This site asks a binder to cover exposed hydrophobic side chains while accommodating the acidic and amide groups that lie among them. Burying the greasy parts pays, but any polar group stripped of water along the way needs a new partner. The target was a histone deacetylase domain-containing protein from the Microgenomates group, and the binder was a 121-residue nanobody. All structures and binding effects here were predicted by computer, not measured.

Target sequence: MERSSNKNIKVGYFYVGKDVQHECREFSHPESAKRLSLIEKQINNNEHLSDLVFIPQSEVIEGCVELAHDLKYIDKIKSVSKRIRNKNWYLDRGDTYIDKGTFEAAYLAASTACAAIQYVTENKLNHAFCAIRPPGHHASSKEFGGFCIFNNVAIASKFFLNLCPDKKVLIIDWDTHFGNGTFSIVKKLDSIYFFDISTMRLAFFEDQSGMLDRYEQRSR

Starting nanobody: EVQLVESGGGLVQPGGSLRLSCAASGSIRRIILMAWYRQAPGKGRELVAGIFGRSFIHYADSVKGRFTISRDNAKNTLYLQMNSLRPEDTAVYYCAFLAFDPGDDPATYYWGQGTLVTVSS

In silico complex, binder last:
Amino acid sequence: MERSSNKNIKVGYFYVGKDVQHECREFSHPESAKRLSLIEKQINNNEHLSDLVFIPQSEVIEGCVELAHDLKYIDKIKSVSKRIRNKNWYLDRGDTYIDKGTFEAAYLAASTACAAIQYVTENKLNHAFCAIRPPGHHASSKEFGGFCIFNNVAIASKFFLNLCPDKKVLIIDWDTHFGNGTFSIVKKLDSIYFFDISTMRLAFFEDQSGMLDRYEQRSR
Amino acid sequence: EVQLVESGGGLVQPGGSLRLSCAASGSIRRIILMAWYRQAPGKGRELVAGIFGRSFIHYADSVKGRFTISRDNAKNTLYLQMNSLRPEDTAVYYCAFLAFDPGDDPATYYWGQGTLVTVSS
């Protein structure tokens, strides 16, 4: 096609390029490494996605989690993870587990989101998709929750604003659960707008006139 | 109280070089970001180069290959070596640290006063 040969849309698939142990070993847990394996399998089986640029992130971006989290909290996660041997530790009665590799895994997940921001900001990519775990949207600056350790999207948003201080960020969260952690971190920041669409009883909206009929909107 | 003092600005011809320095004083618990920003007249502030943590370095595309950011960890001093300067590099250059200090949680931005770099045509 004439347009595809002259203007290529580049989409990056970002993932953690290092094998790091973060898994619930004592019982079946919905947040598991199988989630990422299934995503990768579906992408590899789809011929229409063969043009993705696959980009591993194998190194932490030191300092990135500190953009959104308190030092005490970061040090607590590091300390707990370091003490793990053969059993998981559970921070909230079995919902959020810690493994011996959890600190590194969570840091690499956040770092991968930041690497994606860098590639897009440098115009190396038009869009980026991050296949990362553990998830982030329930983690506040001081607390874990809902399988979340570090808040990947809040970290990446603040990382972006350091690269582009005159820009603004819109975070759209359409997970079934409210992104309470993300909201708590970004709610007082003028440059970050947060819009959450969830199926919880609190309801959710999207900021467009035609879509307000279906959703409640949360914004700052 | 953390204070940043910039030096090294001035007037230079196109193709010339300058080295900016930024010295930090005061009590700093942990430095997250050391960066140079610049602002040309009538434009917004833009990142020139930054160091996240100890070793993650990012350059603006407009300066990549010409500018080098570096630091002296023992002195909490940040440098910017600017080579092959162009008229469009004319701006006030600001040093910024994002850091935790002993009495401040969460992390706080500290900014220098700015140093003018003029690249005359």

Numbering runs sequentially along each chain, with no antibody scheme. The nanobody started out over a largely helical surface, with CDR2 near the target's Ile61, Glu62 and Phe159, and CDR1 and CDR3 reaching its Glu66, Leu71 and Asn162. All mutations were in the binder, and each mutant was built from and compared with the best design so far, called the reference.

## Mutant 1: positions 52 and 100

Checked in silico, p.Phe52Tyr with p.Phe100Tyr looked like a major downgrade. In the reference, Phe52 in CDR2 lay against the target's Phe159 and Leu163, and Phe100 in CDR3 against its Glu66 and Leu71. Each mutation added just a hydroxyl, yet the mutant could not be placed reliably, so neither could be singled out.

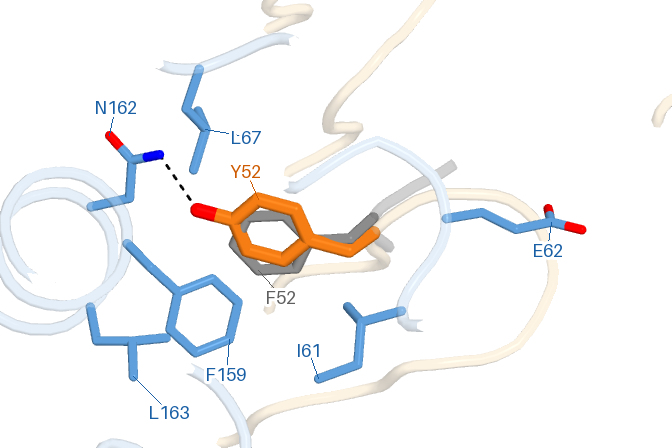
Binder mutation p.Phe52Tyr, with the old side chain gray, the new one orange, and target residues including Phe159, Asn162 and Leu163 blue. These views use one predicted model apiece and draw its polar contacts as dashes; the text follows the consensus of the predictions, so the two can differ.

## Mutant 2: positions 33 and 52

With p.Leu33Tyr and p.Phe52Tyr in place, the target was predicted to be engaged better than by the reference. Tyr33 in CDR1 touched the target's Asn162, as leucine had. Tyr52 kept the target's Phe159, traded Leu163 for Ile61 and Leu67, and hydrogen-bonded to Asn162, while binder His58 lost touch with target Glu122. A ring in hydrophobic surroundings with a partner for its hydroxyl plausibly helped, although the credit belonged to the pair. Both were carried forward as the new reference.

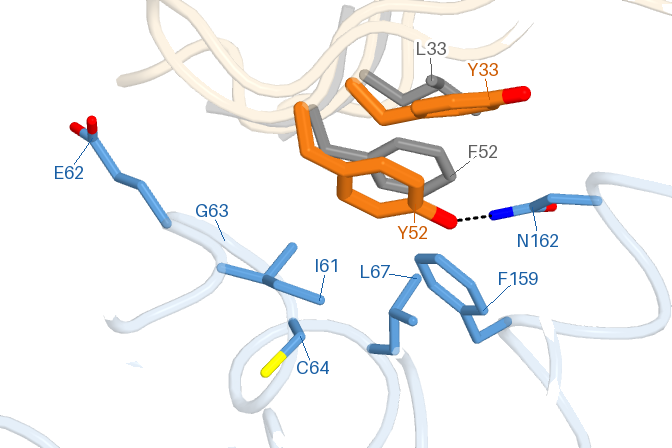
Binder mutations p.Leu33Tyr and p.Phe52Tyr with target Ile61, Leu67, Phe159 and Asn162.

## Mutant 3: positions 52, 57 and 109

The binder bearing p.Tyr52Phe, p.Ile57Val and p.Tyr109Asn was predicted to stick far worse than the reference. Phe52 retained the hydrophobic contacts but could not hydrogen-bond to the target's Asn162. In CDR3, the short Asn109 only grazed that same residue, to which Tyr109 had also been bonded. Position 57 had no lasting target contact either way, so the lost bonds were the likelier cause.

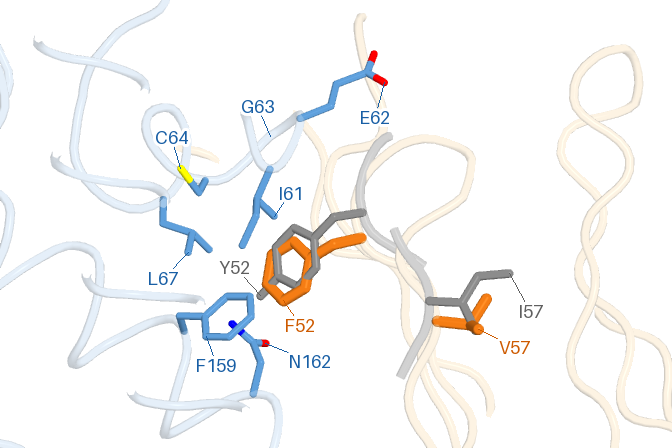
Binder mutations p.Tyr52Phe and p.Ile57Val with target Ile61, Leu67, Phe159 and Asn162.

## Mutant 4: positions 52, 56 and 100

Against the target, p.Tyr52Gly, p.Phe56Gly and p.Phe100Ile made for a much worse predicted binder. Three aromatic rings disappeared, including that of Phe56 in CDR2, which had covered the target's Ile61, Gln118 and Phe159. No dependable binding geometry emerged. Glycine offers no side chain to bury and tends to loosen a loop, and both effects may have contributed.

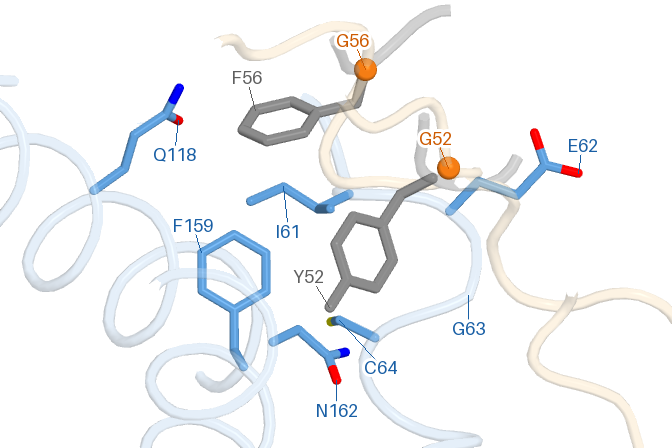
Binder mutations p.Tyr52Gly and p.Phe56Gly, laid onto the earlier design's pose, with target Ile61, Gln118, Phe159 and Asn162.

## Mutant 5: positions 52 and 54

For p.Tyr52Glu with p.Arg54Lys, the computed verdict was strongly unfavorable. Arg54 in CDR2 had formed a salt bridge with the target's Glu62, and lysine preserved its charge. Glutamate at 52 was the more drastic change, putting a carboxylate where a ring had met the target's Ile61, Leu67 and Phe159. Burying charge is costly, but with the mutant's placement uncertain, that explanation remained an inference.

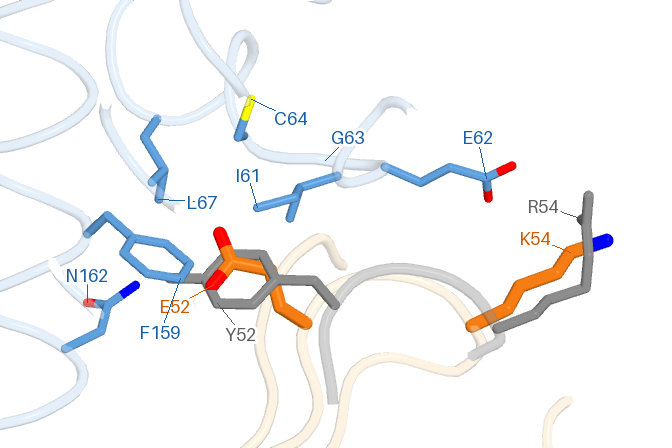
Binder mutations p.Tyr52Glu and p.Arg54Lys with target Ile61, Glu62, Leu67 and Phe159.

## Mutant 6: positions 52, 53 and 105

Introduced together, p.Tyr52Phe, p.Gly53Asn and p.Asp105Asn were a large setback for predicted binding. Neutralizing Asp105 in CDR3 should have eased its repulsion with the target's Asp70. However, position 52 lost its hydroxyl again, and a side chain appeared at Gly53, whose backbone had hydrogen-bonded to that of the target's Glu62. The modelled complex was too uncertain to separate these effects.

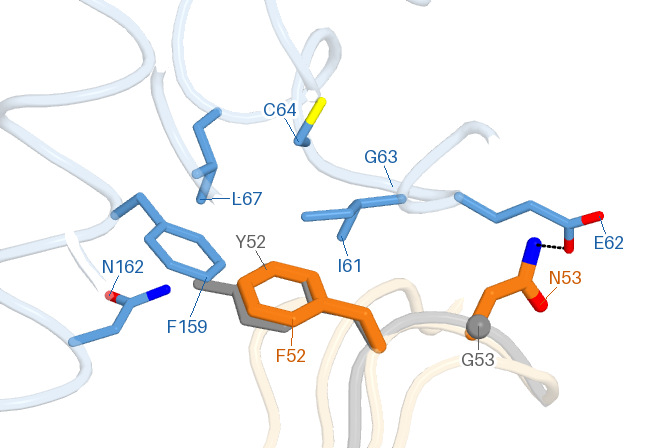
Binder mutations p.Tyr52Phe and p.Gly53Asn with target Ile61, Glu62, Phe159 and Asn162.

## Mutant 7: positions 30, 59 and 109

In silico, p.Arg30Tyr, p.Tyr59Phe and p.Tyr109Lys looked like a downgrade. Tyr30 in CDR1 lay against the target's Glu66 and Leu71 but could not reproduce arginine's salt bridge to Glu66. Lys109 preserved the hydrogen bond to target Asn162, and Phe59 merely brushed target Glu122, where tyrosine had made no steady contact. The missing charge pair was the most visible explanation.

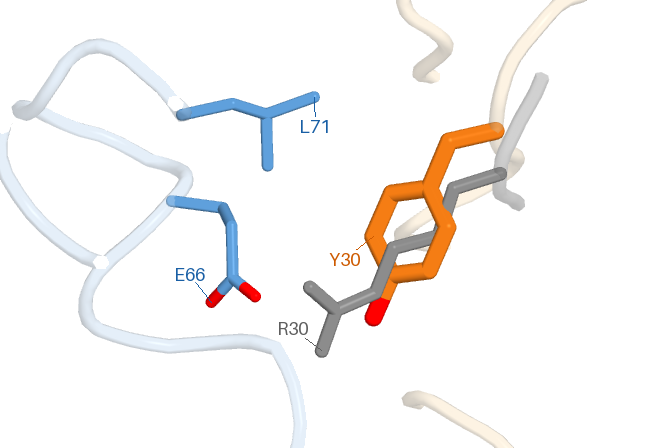
Binder mutation p.Arg30Tyr with target Glu66 and Leu71.

## Mutant 8: positions 54 and 109

With p.Arg54Lys and p.Tyr109Phe in place, predicted engagement was about as good as the reference's. Lys54 hardly reached the target's Glu62, and Phe109 rested against its Asn162 without a hydrogen bond. Neither the salt bridge nor that bond seemed essential, which shifted suspicion toward position 52 in mutants 3 and 5. The reference stayed as it was.

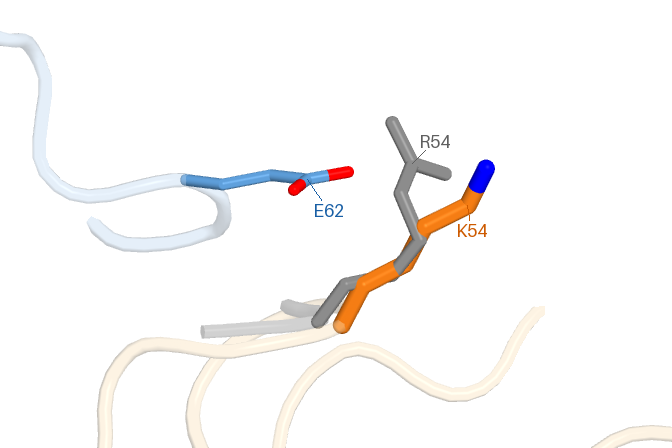
Binder mutation p.Arg54Lys with target Glu62.

## Mutant 9: positions 53, 56 and 100

The binder bearing p.Gly53Thr, p.Phe56Tyr and p.Phe100Leu was expected to hold the target far less well than the reference. It put a branched side chain beside the backbone bond to the target's Glu62, added a hydroxyl near its Gln118, and removed the ring covering its Leu71. With no trustworthy placement, any of these could have been responsible.

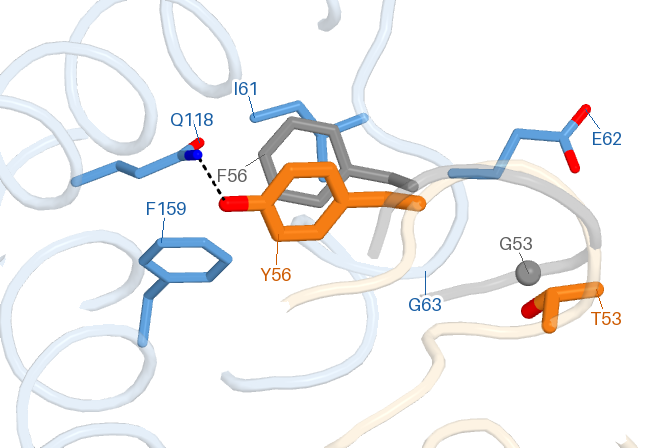
Binder mutations p.Gly53Thr and p.Phe56Tyr with target Ile61, Glu62, Gln118 and Phe159.

## Mutant 10: positions 53, 59 and 105

Together, p.Gly53Glu, p.Tyr59Arg and p.Asp105Ser made for a far worse binder in the model. Glu53 lost glycine's backbone bond to the target's Glu62 and brought negative charge close to its Glu66, while binder Tyr52 slipped off target Ile61. Position 59 stayed out of steady contact. Ser105 removed the repulsion with target Asp70, but any benefit was apparently outweighed by the disturbance in CDR2.

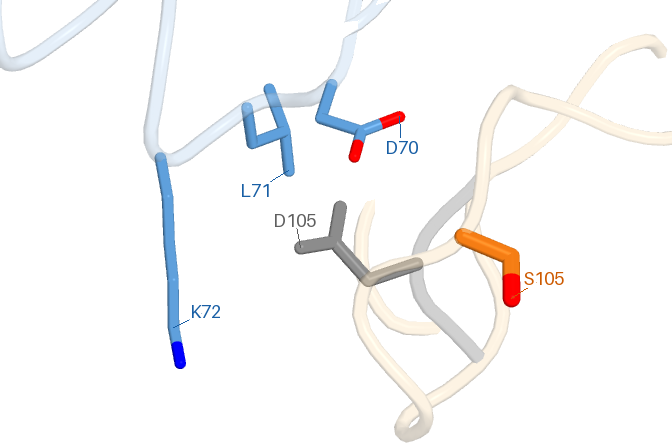
Binder mutation p.Asp105Ser with target Asp70, Leu71 and Lys72.

## Mutant 11: positions 33 and 100

The predicted verdict on p.Tyr33His with p.Phe100Tyr was heavily unfavorable. His33 still touched the target's Asn162. Tyr100 kept the target's Glu66 and Leu71, reached Asp70, and hydrogen-bonded to the backbone of His69 and Leu71. These richer contacts did not explain the result. Tyr100 had also been present in mutant 1, which cast suspicion on it without isolating it.

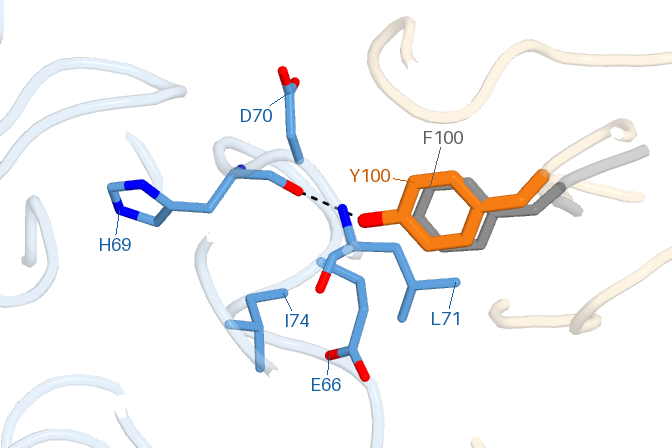
Binder mutation p.Phe100Tyr with target Glu66, His69, Asp70 and Leu71.

## Mutant 12: positions 100 and 109

Introduced into the reference, p.Phe100Asn and p.Tyr109Phe were a setback for computed binding. Asn100 still touched the target's Leu71 but no longer its Glu66, and binder Arg54 lost its salt bridge to target Glu62. Phe109 again gave up the hydrogen bond to target Asn162. Because that had been tolerated in mutant 8, replacing the ring at 100 with a small polar amide was the likelier cause.

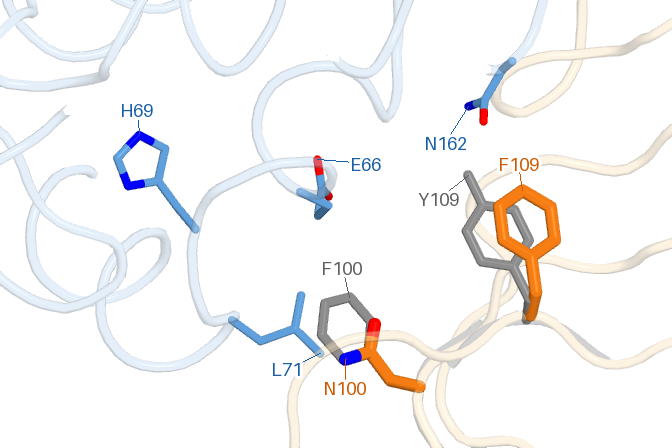
Binder mutations p.Phe100Asn and p.Tyr109Phe with target Glu66, Leu71 and Asn162.

## Mutant 13: positions 56 and 58

Checked computationally, p.Phe56Ala with p.His58Arg looked like a severe downgrade. Arg58 in CDR2 kept histidine's contact with the target's Leu163, reached Gln118 and formed a salt bridge with Glu122. Ala56, however, lost the ring's hold on the target's Ile61, Gln118 and Phe159, and binder Tyr52 also left Ile61. The new charge pair seemingly could not make up for the lost hydrophobic cover.

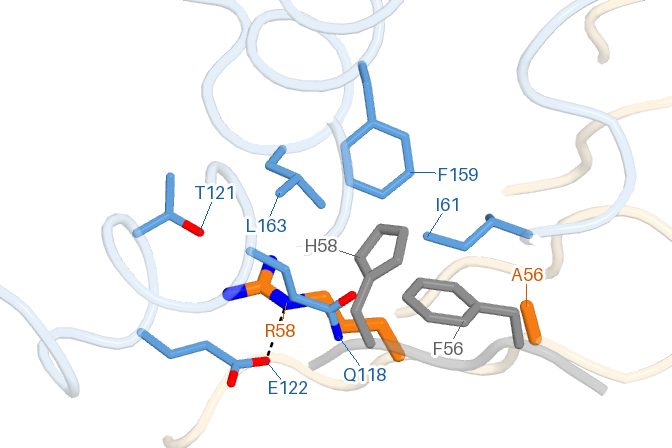
Binder mutations p.Phe56Ala and p.His58Arg with target Ile61, Gln118, Glu122, Phe159 and Leu163.

## Mutant 14: positions 53 and 59

With p.Gly53Tyr and p.Tyr59Lys in place, modelled engagement was far poorer than the reference's, and the binder had no well-defined position. Tyr59 had made no lasting target contact, whereas Gly53 had met the target's Glu62 backbone to backbone. Asparagine, threonine, glutamate and tyrosine at 53 had now all accompanied large predicted losses, suggesting either little room or a backbone shape that favors glycine.

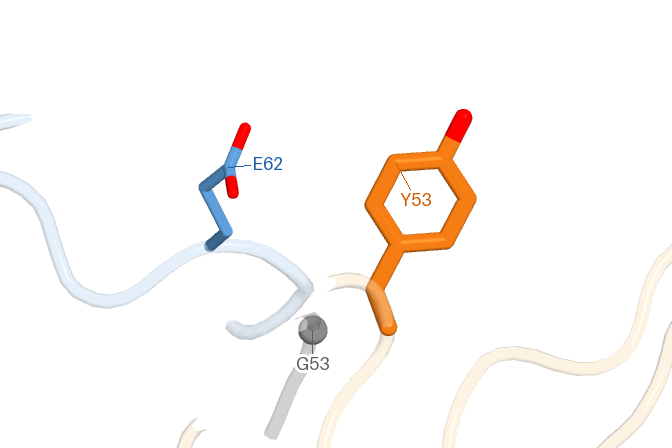
Binder mutation p.Gly53Tyr with target Glu62.

## Mutant 15: positions 56, 102 and 106

The binder bearing p.Phe56Tyr, p.Pro102Glu and p.Pro106Gln was predicted to stick better than the reference. Tyr56 stayed against the target's Ile61 and Gln118, gave up Phe159, and gained a hydrogen bond to Gln118. In CDR3, position 102 remained out of steady contact and 106 still only skimmed target Asp70. Binder Asp105, though, gained a backbone-to-backbone bond with target Leu71 and a contact with Lys72, perhaps because removing the prolines let the loop settle differently.

Either loop could have supplied the gain, and the result suggested that Tyr56 had not been the main problem in mutant 9. All three mutations were carried forward as the new reference.

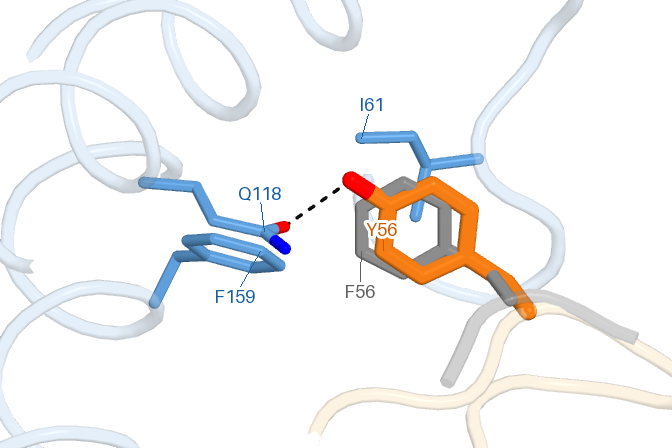
Binder mutation p.Phe56Tyr with target Ile61, Gln118 and Phe159.

## Mutant 16: positions 30 and 54

Against the target, p.Arg30Gly with p.Arg54Leu made for a worse predicted binder. The salt bridges to the target's Glu66 and Glu62 both vanished, as did position 54's backbone hydrogen bond to Glu62. Elsewhere, binder Gly53 lost its bond to target Glu62, and framework Lys64 its salt bridge to target Glu122. Stripping positive charge from a binder facing so many glutamates probably accounted for the decline.

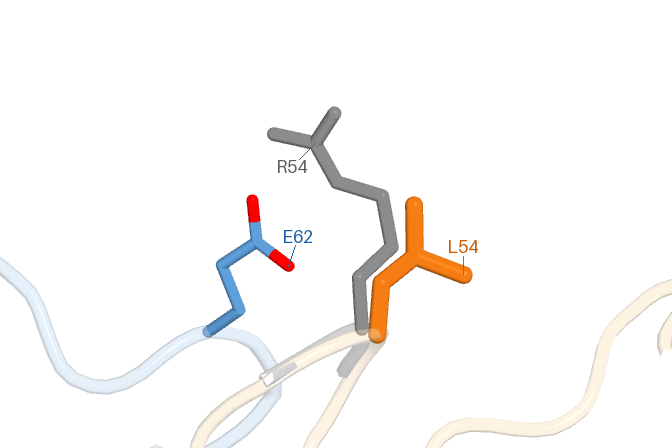
Binder mutation p.Arg54Leu with target Glu62.

## The best design and what the predictions favored

Mutant 15 was the overall best, carrying p.Leu33Tyr, p.Phe52Tyr, p.Phe56Tyr, p.Pro102Glu and p.Pro106Gln. Its predicted binding was far better than the starting nanobody's, and its interface was modelled with confidence.

Final sequence: EVQLVESGGGLVQPGGSLRLSCAASGSIRRIIYMAWYRQAPGKGRELVAGIYGRSYIHYADSVKGRFTISRDNAKNTLYLQMNSLRPEDTAVYYCAFLAFDEGDDQATYYWGQGTLVTVSS

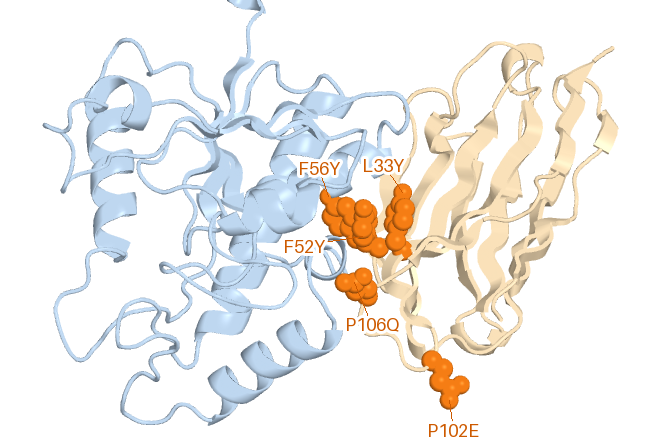
The final complex, with the target pale blue, the binder pale orange, and side chains that differ from the start as orange spheres.

The predictions favored aromatic cover with polar partners at its edges. In the binder, that meant Tyr52 against the target's Ile61, Leu67 and Phe159 and bonded to Asn162, a ring at 56 over Ile61 and Gln118, and Phe100 against Glu66 and Leu71. Binder Tyr33 and Tyr109 also met target Asn162, although the hydroxyl at 109 appeared dispensable.

Around the rings, the predictions favored Gly53 against the backbone of target Glu62, Arg30 paired with target Glu66, and arginine or lysine at 54. The proline-free CDR3 left binder Asp105 salt-bridged to target Lys72. Framework residues Tyr37, Leu47 and Lys64 contacted the target too, but were never varied.

The changes to avoid were any side chain at 53, small residues at 56, replacement of Tyr52 or Phe100, and loss of the positive charge facing the target's glutamates. Since every mutant combined mutations, these preferences were inferred from patterns across the predictions.